The binder, a nanobody, covers a surface built from helices, strands and loops on a bacterial protein with a polymerase nucleotidyl transferase domain. Exposed hydrophobic side chains lie there among many acidic residues and a few basic ones. Every structure here is a prediction, and every effect on binding is judged from the scoring of those modelled interfaces, with nothing measured.

Target sequence: MSKPSLTRDEAIRRLQTVEPEIRRLGVRRLALFGSVLRNEARPDSDVDVLVEFAPAEKTFDRFMALADLLEDTLEHRVEVVTTEALSPFIGPHILAEATDVLRAA

Starting nanobody: QVQLVESGGGLVQAGGSLRLSCAASGFTVSSRATYWYRQAPGKEREWVAAIYRRDGLIEYADSVKGRFTISRDNAKNTVYLQMNSLKPEDTAVYYCYVRLGSDYWGQGTQVTVSA

Predicted starting complex, target first:
């Protein structure tokens, strides 16, 4: 029996349950994009997450801890893309697509 | 089984260039984000660059931006780090890394930049 695909609403619900932990790791904003956001995910799809760290809060350990937390919470593989990774060419498309789950305070 | 093998390190004078290779087996490099990290003696591991699944998504640490270029060749299943304008501060063991349910690290390749 195969694992069901993760829906957008379930992803949002799960991520909100761990919002304090996410913010403790220095994350200021977290958004979904990609196939999960569009409700087109397959059971083996990764969850694409756009993350903004507060200034000077992005470290190796925090990035790794965030990836672990998100994968444990969603029970799917997660690709964490930081806002610094957005190129001028593709970045606007991702920003227009992305839906905030945790808004900047 | 997942394996990452780095190569291309060496000794180079400041201002010089090196190209590191991370040859992957057991997975397709286009299917996951791949990262380069480095560790100098007595220092913590430092993230250097990332190339994500989605084309055009590439990230660099501020300390190497403009000098280093990450790329991948899907036909060779290999990720590269082109390092230009090298400085003594770039001296470190360089590792490639992928997350596939578990963490997988290469063995590392030494880069030494002399003044």
């Amino acid at each position: 029996m195969s694992k069901p695909s993760l829906t957008r609403d379930e992803a949002i619900r799960r991520l909100q349950t761990v919002e304090p932990e996410i913010r403790r790791l220095g994350v200021r904003r977290l958004a979904l994009f990609g196939s999960v956001l569009r409700n087109e995910a397959r059971p083996d799809s990764d969850v694409d997450v756009l993350v903004e760290f507060a200034p000077a809060e992005k470290t190796f350990d925090r990035f790794m801890a965030l990836a672990d937390l998100l994968e444990d919470t969603l029970e799917h593989r997660v690709e964490v893309v930081t806002t610094e990774a957005l190129s001028p060419f593709i970045g606007p498309h991702i920003l227009a697509e992305a839906t905030d789950v945790l808004r900047a305070a | 089984q997942v394996q990452l093998v780095e190569s291309g390190g060496g000794l180079v004078q400041a201002g010089g260039s090196l190209r590191l290779s991370c040859a992957a087996s057991g997975f397709t490099v286009s299917s996951r984000a791949t990262y380069w990290y480095r560790q100098a003696p007595g220092k913590e591991r430092e993230w250097v660059a990332a190339i994500y699944r989605r084309d055009g998504l590439i990230e660099y640490a501020d300390s190497v931006k403009g000098r280093f270029t990450i790329s991948r060749d899907n036909a060779k299943n290999t990720v590269y780090l082109q390092m230009n304008s090298l400085k003594p501060e770039d001296t470190a063991v360089y590792y490639c890394y992928v997350r596939l349910g578990s963490d997988y690290w290469g063995q590392g390749t030494q880069v030494t930049v002399s003044a």

Residues are numbered sequentially along each chain, with no antibody numbering scheme. Each variant is made from the working design, the best so far, and compared with it.

## Y52L in CDR2

Y52L ranks lower than the starting design and is set aside. The binder's Y52 lies against the target's E79 and V81, on a strand, and the helical A85. With leucine, the model cannot place the binder reliably, so the new contacts are unknown. Leucine is hydrophobic but shorter and not flat, which suggests that this spot needs the broad face of a ring.

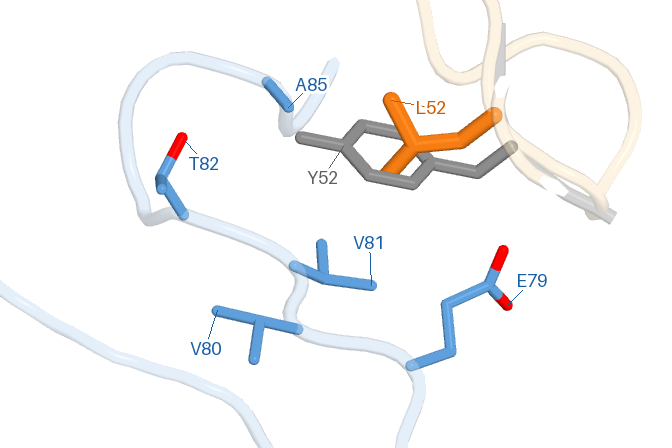
Y52L beside target residues E79, V80, V81, T82 and A85, with the old side chain in gray, the new one in orange and the target's residues in blue. These views use one predicted model apiece and draw its polar contacts as dashes; a bond that most other predictions lack is treated as absent in the text.

## L57V in CDR2

The L57V variant is predicted to bind more weakly, so leucine stays. The binder's L57 reaches a hydrophobic cluster formed by the target's V81, L86 and I94. The valine complex is too uncertain to interpret. Valine is one carbon smaller and branches next to the backbone, so it may fall short of that cluster.

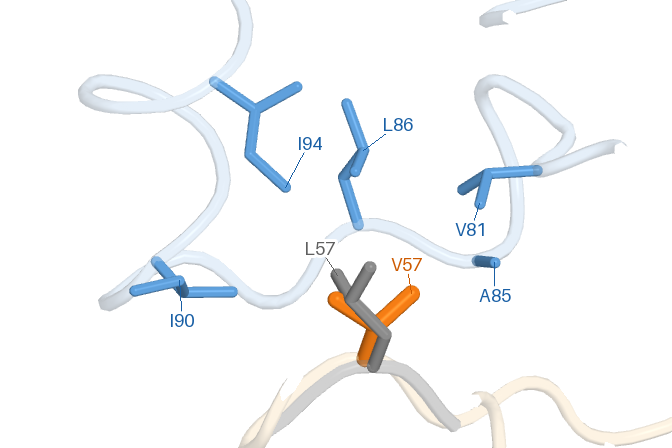
L57V with target residues V81, A85, L86, I90 and I94.

## R99H in CDR3

With R99H, the design is less likely to bind, by the model, and the edit is dropped. The binder's R99 forms salt bridges with D68 and E71 on a target helix, while the histidine variant has no dependable placement. Histidine is shorter and mostly uncharged at neutral pH, so it is probably a poor partner for these carboxylates.

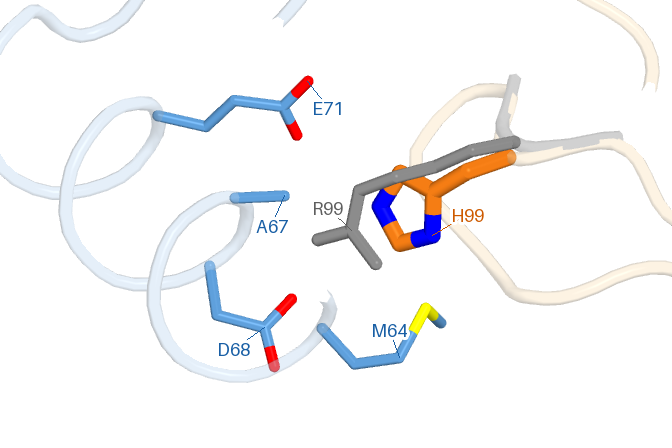
R99H, with the variant laid onto the earlier design's pose, near target residues M64, A67, D68 and E71.

## L100E in CDR3

L100E scores above the starting design and becomes the working design. The binder's L100 makes no consistent contact with the target, whereas E100 forms a salt bridge with the target's loop residue R77. The gain plausibly comes from turning an idle side chain into a charge partner. The target's R77 also lies near the binder's R32, and an added acid may ease that repulsion.

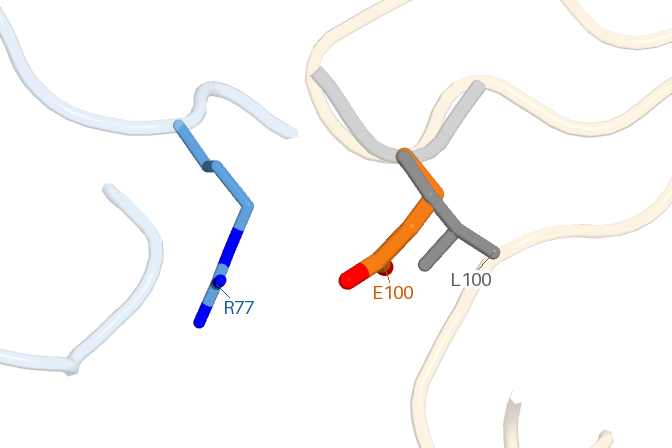
L100E and the target's R77.

## L57A in CDR2

L57A ranks far lower than the working design and is discarded. In that design, the binder's L57 rests against the target's V81, I90 and I94. Alanine leaves only a methyl group, and the model finds no trustworthy arrangement for the complex. Together with the valine result, this suggests that the position needs enough hydrophobic length to fill the space between strand and helix.

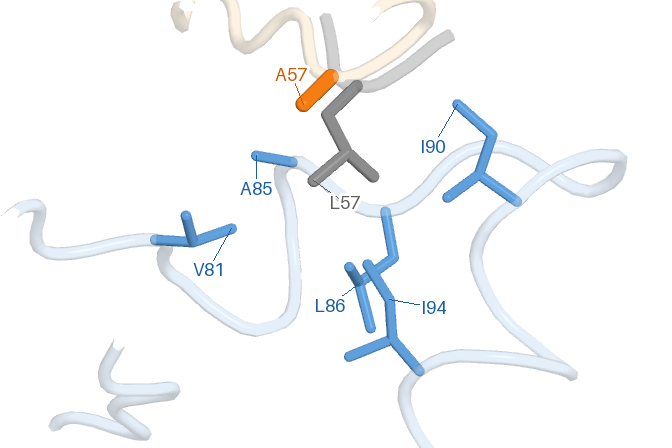
L57A among target residues V81, A85, L86, I90 and I94.

## R53N in CDR2

R53N weakens predicted binding and is not kept. The binder's R53 forms salt bridges with the target's D46, D48 and E79, lies along D46 and E79, and makes a backbone hydrogen bond to E79. No reliable complex emerges with asparagine. A short, neutral amide can donate hydrogen bonds, but it probably cannot replace a long positive side chain among clustered acids.

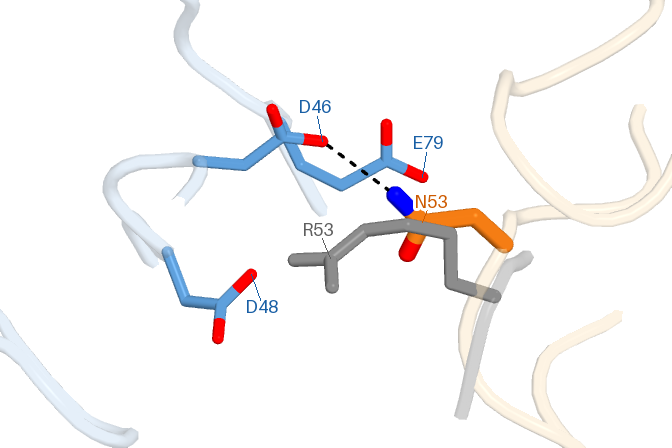
R53N facing target residues D46, D48 and E79.

## R32Q in CDR1

R32Q scores about level with the working design, which keeps its arginine. The binder's R32 has mixed surroundings: it forms a salt bridge with the target's D46 but also presses against the like-charged R77. Glutamine gives up both charge interactions and hydrogen bonds to R77, so loss and gain may cancel. Elsewhere, the binder's W47 gains contact with the target's K58, and its R99 no longer lies snugly against E71.

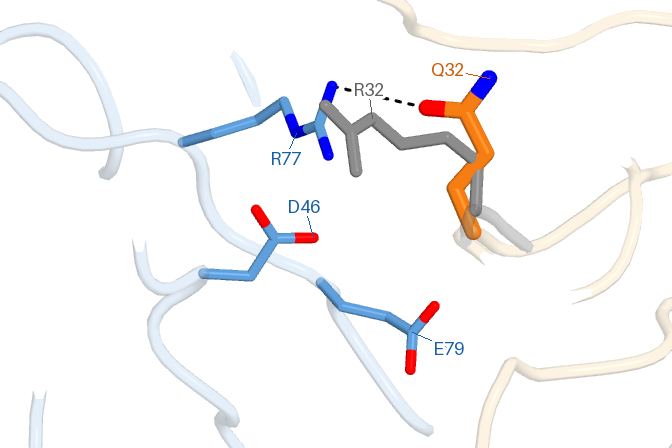
R32Q near target residues D46, R77 and E79.

## Y52S in CDR2

The Y52S variant scores far below the working design, and tyrosine remains. Serine retains a hydroxyl but removes the ring that covers the target's E79, V81 and A85, and the binder's position becomes uncertain. Since both leucine and serine fall short, neither moderate hydrophobic bulk nor a small polar group appears to stand in for the aromatic side chain.

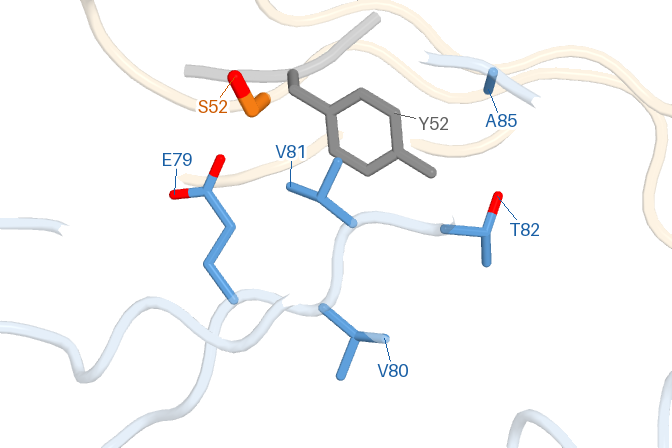
Y52S beside target residues E79, V80, V81, T82 and A85.

## R32K in CDR1

R32K leaves predicted binding essentially unchanged and is not adopted. Like arginine, the binder's K32 forms a salt bridge with the target's D46 and sits near the positive charge of R77, although it no longer leans on that side chain. With arginine, lysine and glutamine ranking alike, position 32 appears tolerant of long polar residues, charged or neutral.

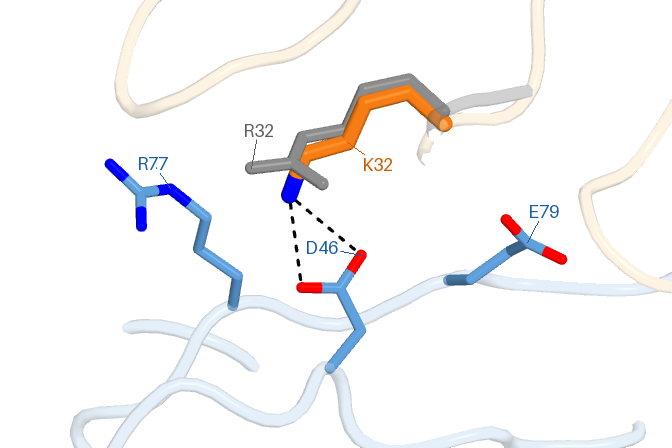
R32K near target residues D46, R77 and E79.

## R54L in CDR2

R54L ranks about the same as the working design, so R54 is retained. The binder's arginine touches the target's I94 and forms a salt bridge with E97. Leucine loses these and meets the target's loop residue F33 instead. The binder's W105 also gains contact with the target's M64, while its R53 loses close contact with E79. New hydrophobic contact may offset the losses, and the salt bridge to E97 seems dispensable.

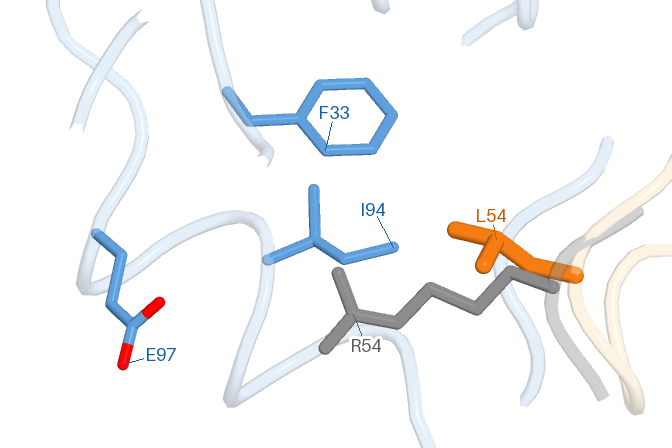
R54L with target residues F33, I94 and E97.

## R53Y in CDR2

By the model, R53Y makes binding less likely, and the working design stands. Tyrosine offers bulk and a hydroxyl where the binder's R53 meets the target's D46, D48 and E79, but the resulting complex cannot be modelled with confidence. A small neutral residue and a large one have now both ranked lower here, which points to positive charge as the likely requirement.

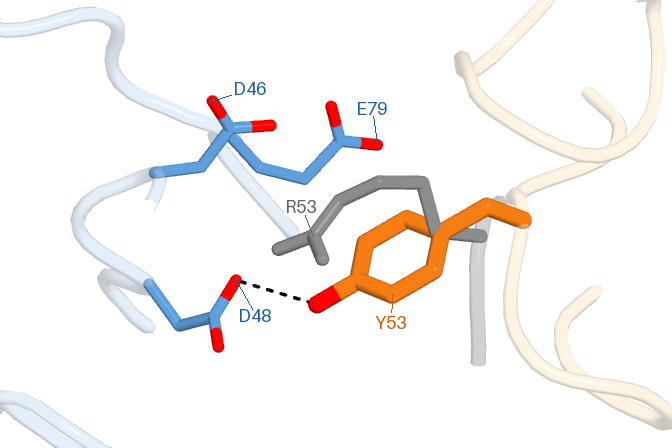
R53Y facing target residues D46, D48 and E79.

## Y97L in CDR3

Y97L is predicted to bind far more tightly and joins L100E in the working design. Tyrosine and leucine both touch the target's M64, so the direct contact does not explain the gain. The differences lie elsewhere: the binder's framework residue R45 forms a salt bridge with the target's D61, and its W47 comes against K58 and F63, while its R99 loses close contact with E71. One reading is that the smaller side chain lets the framework settle closer to the target helix.

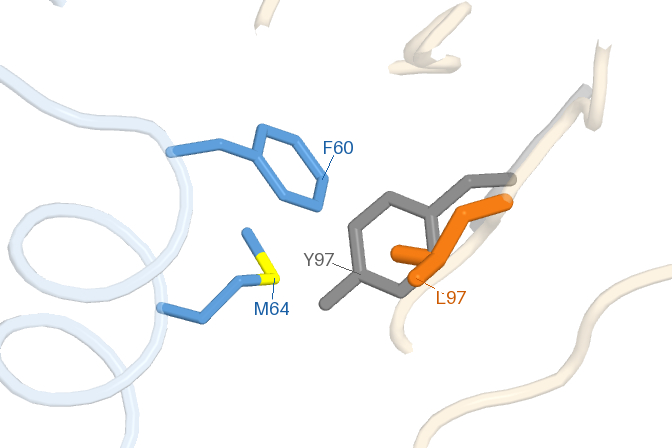
Y97L beside target residues F60 and M64.

## D103E in CDR3

D103E ranks higher and is carried forward with Y97L and L100E. The binder's D103 sits near the target's D68, an unfavorable pairing of negative charges. E103 is still near that acid, but it also lies against the target's M64. The extra methylene probably supplies the reach for this contact, improving the fit even though the like charges remain close.

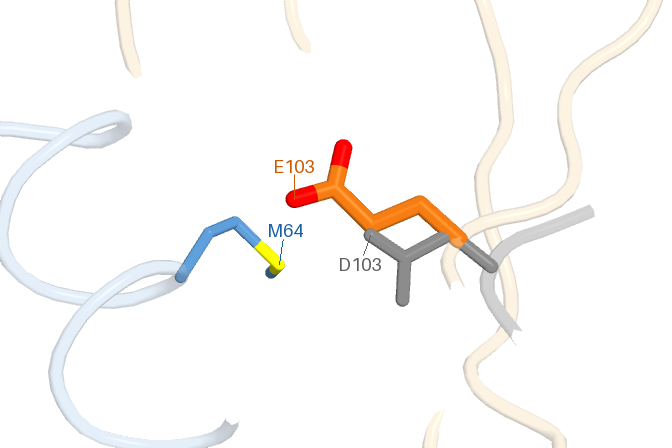
D103E and the target's M64.

## E59F in CDR2

E59F is predicted to bind much more weakly and is rejected. The binder's E59 forms a salt bridge with the target's K58, hydrogen bonds to T82, and fits against T82, E84 and A85. With phenylalanine, the model gives no credible placement. The ring removes a like-charge pairing with the target's E84, but it can make neither polar interaction and may be too bulky for the space.

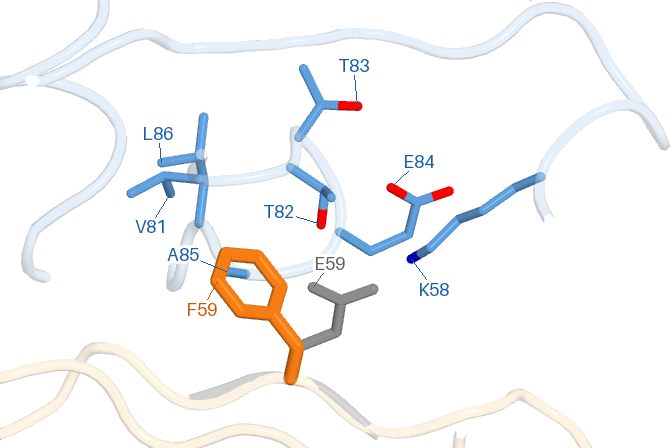
E59F, with the variant laid onto the earlier design's pose, among target residues K58, V81, T82, T83, E84, A85 and L86.

## L97R in CDR3

L97R scores far below the working design, which keeps leucine. By this stage the binder's L97 touches both F60 and M64 of the target. Arginine holds only M64, and the binder's Y35 loses contact with both. There are compensations: the binder's W105 meets F60, its R99 lies against E71 again, and its E44 is no longer near the like-charged D61. These evidently fall short. Arginine likely puts charge and excess length into a hydrophobic area, and its result, like tyrosine's, fits a preference for a compact nonpolar residue.

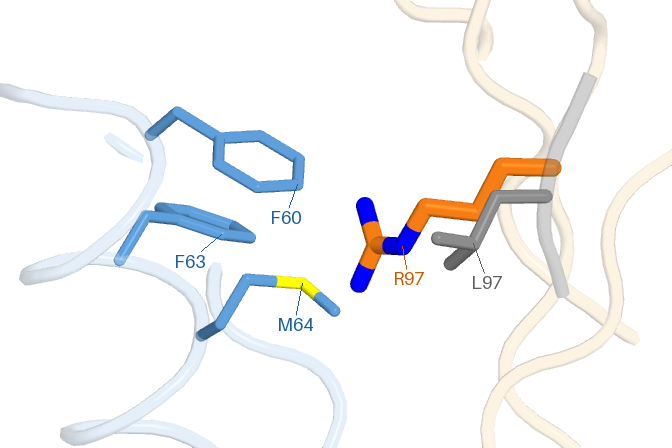
L97R beside target residues F60, F63 and M64.

## E103V in CDR3

E103V ranks lower, so glutamate stays. Valine removes the negative charge near the target's D68, but it only grazes that residue and loses the contact with M64. The binder's R32 regains a salt bridge with the target's D46, without rescuing the variant. Aspartate and valine are both shorter than glutamate and both miss M64, suggesting that reach matters more here than avoiding the like charge.

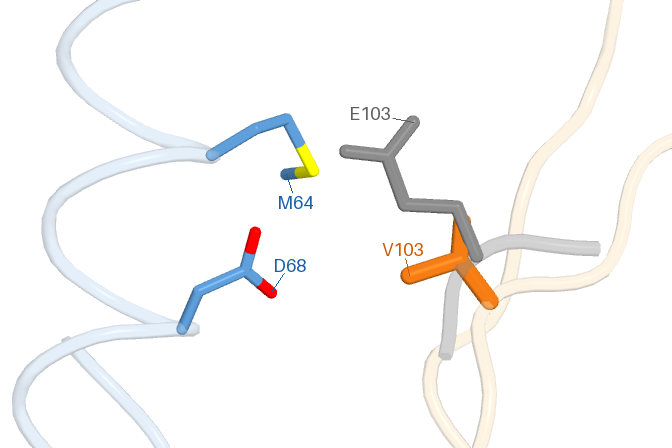
E103V near target residues M64 and D68.

## The resulting design

The best design overall is Y97L/L100E/D103E, with all its edits in CDR3. It ranks far higher than the starting nanobody, and its interface is predicted with confidence.

Final sequence: QVQLVESGGGLVQAGGSLRLSCAASGFTVSSRATYWYRQAPGKEREWVAAIYRRDGLIEYADSVKGRFTISRDNAKNTVYLQMNSLKPEDTAVYYCLVREGSEYWGQGTQVTVSA

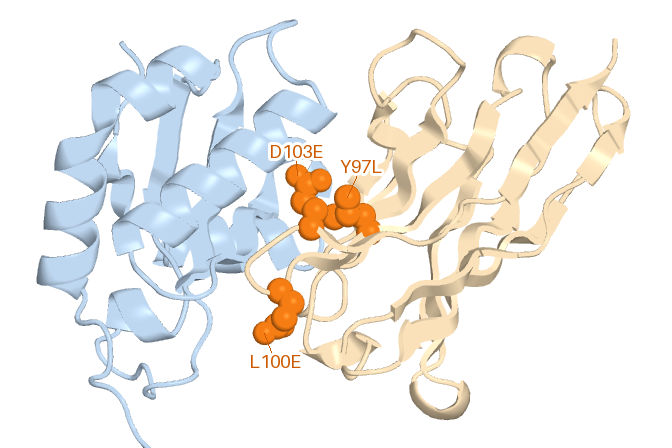
The whole final complex, with the target in pale blue, the binder in pale orange and the side chains that differ from the start as orange spheres.

## What this target wants

The predictions favor close hydrophobic coverage of the target's F60, F63 and M64. Leucine at binder position 97 suits this patch better than tyrosine or arginine. Y35, Y37, R45 and W47 also cover it in the model, though their roles are not tested by edits. Glutamate at 103 has the length to reach M64. Around the target's V81, the model prefers the binder's aromatic Y52 and the full length of L57, which extends to I90 and I94.

The favored charges follow the local surface. The binder's R53 faces the target's D46, D48 and E79, and its R99 faces D68 and E71. In the opposite sense, the binder's E59 pairs with K58 and hydrogen bonds to T82, and its E100 pairs with R77. Binder positions 32 and 54 tolerate the replacements tried, without predicted gain.

The predictions argue against shrinking binder residues 52, 57 or 103, removing the charge at 53, 59 or 99, and putting arginine at 97. They also caution against removing an acid just because it sits near another, since E59 and E103 both outrank the hydrophobic replacements tried.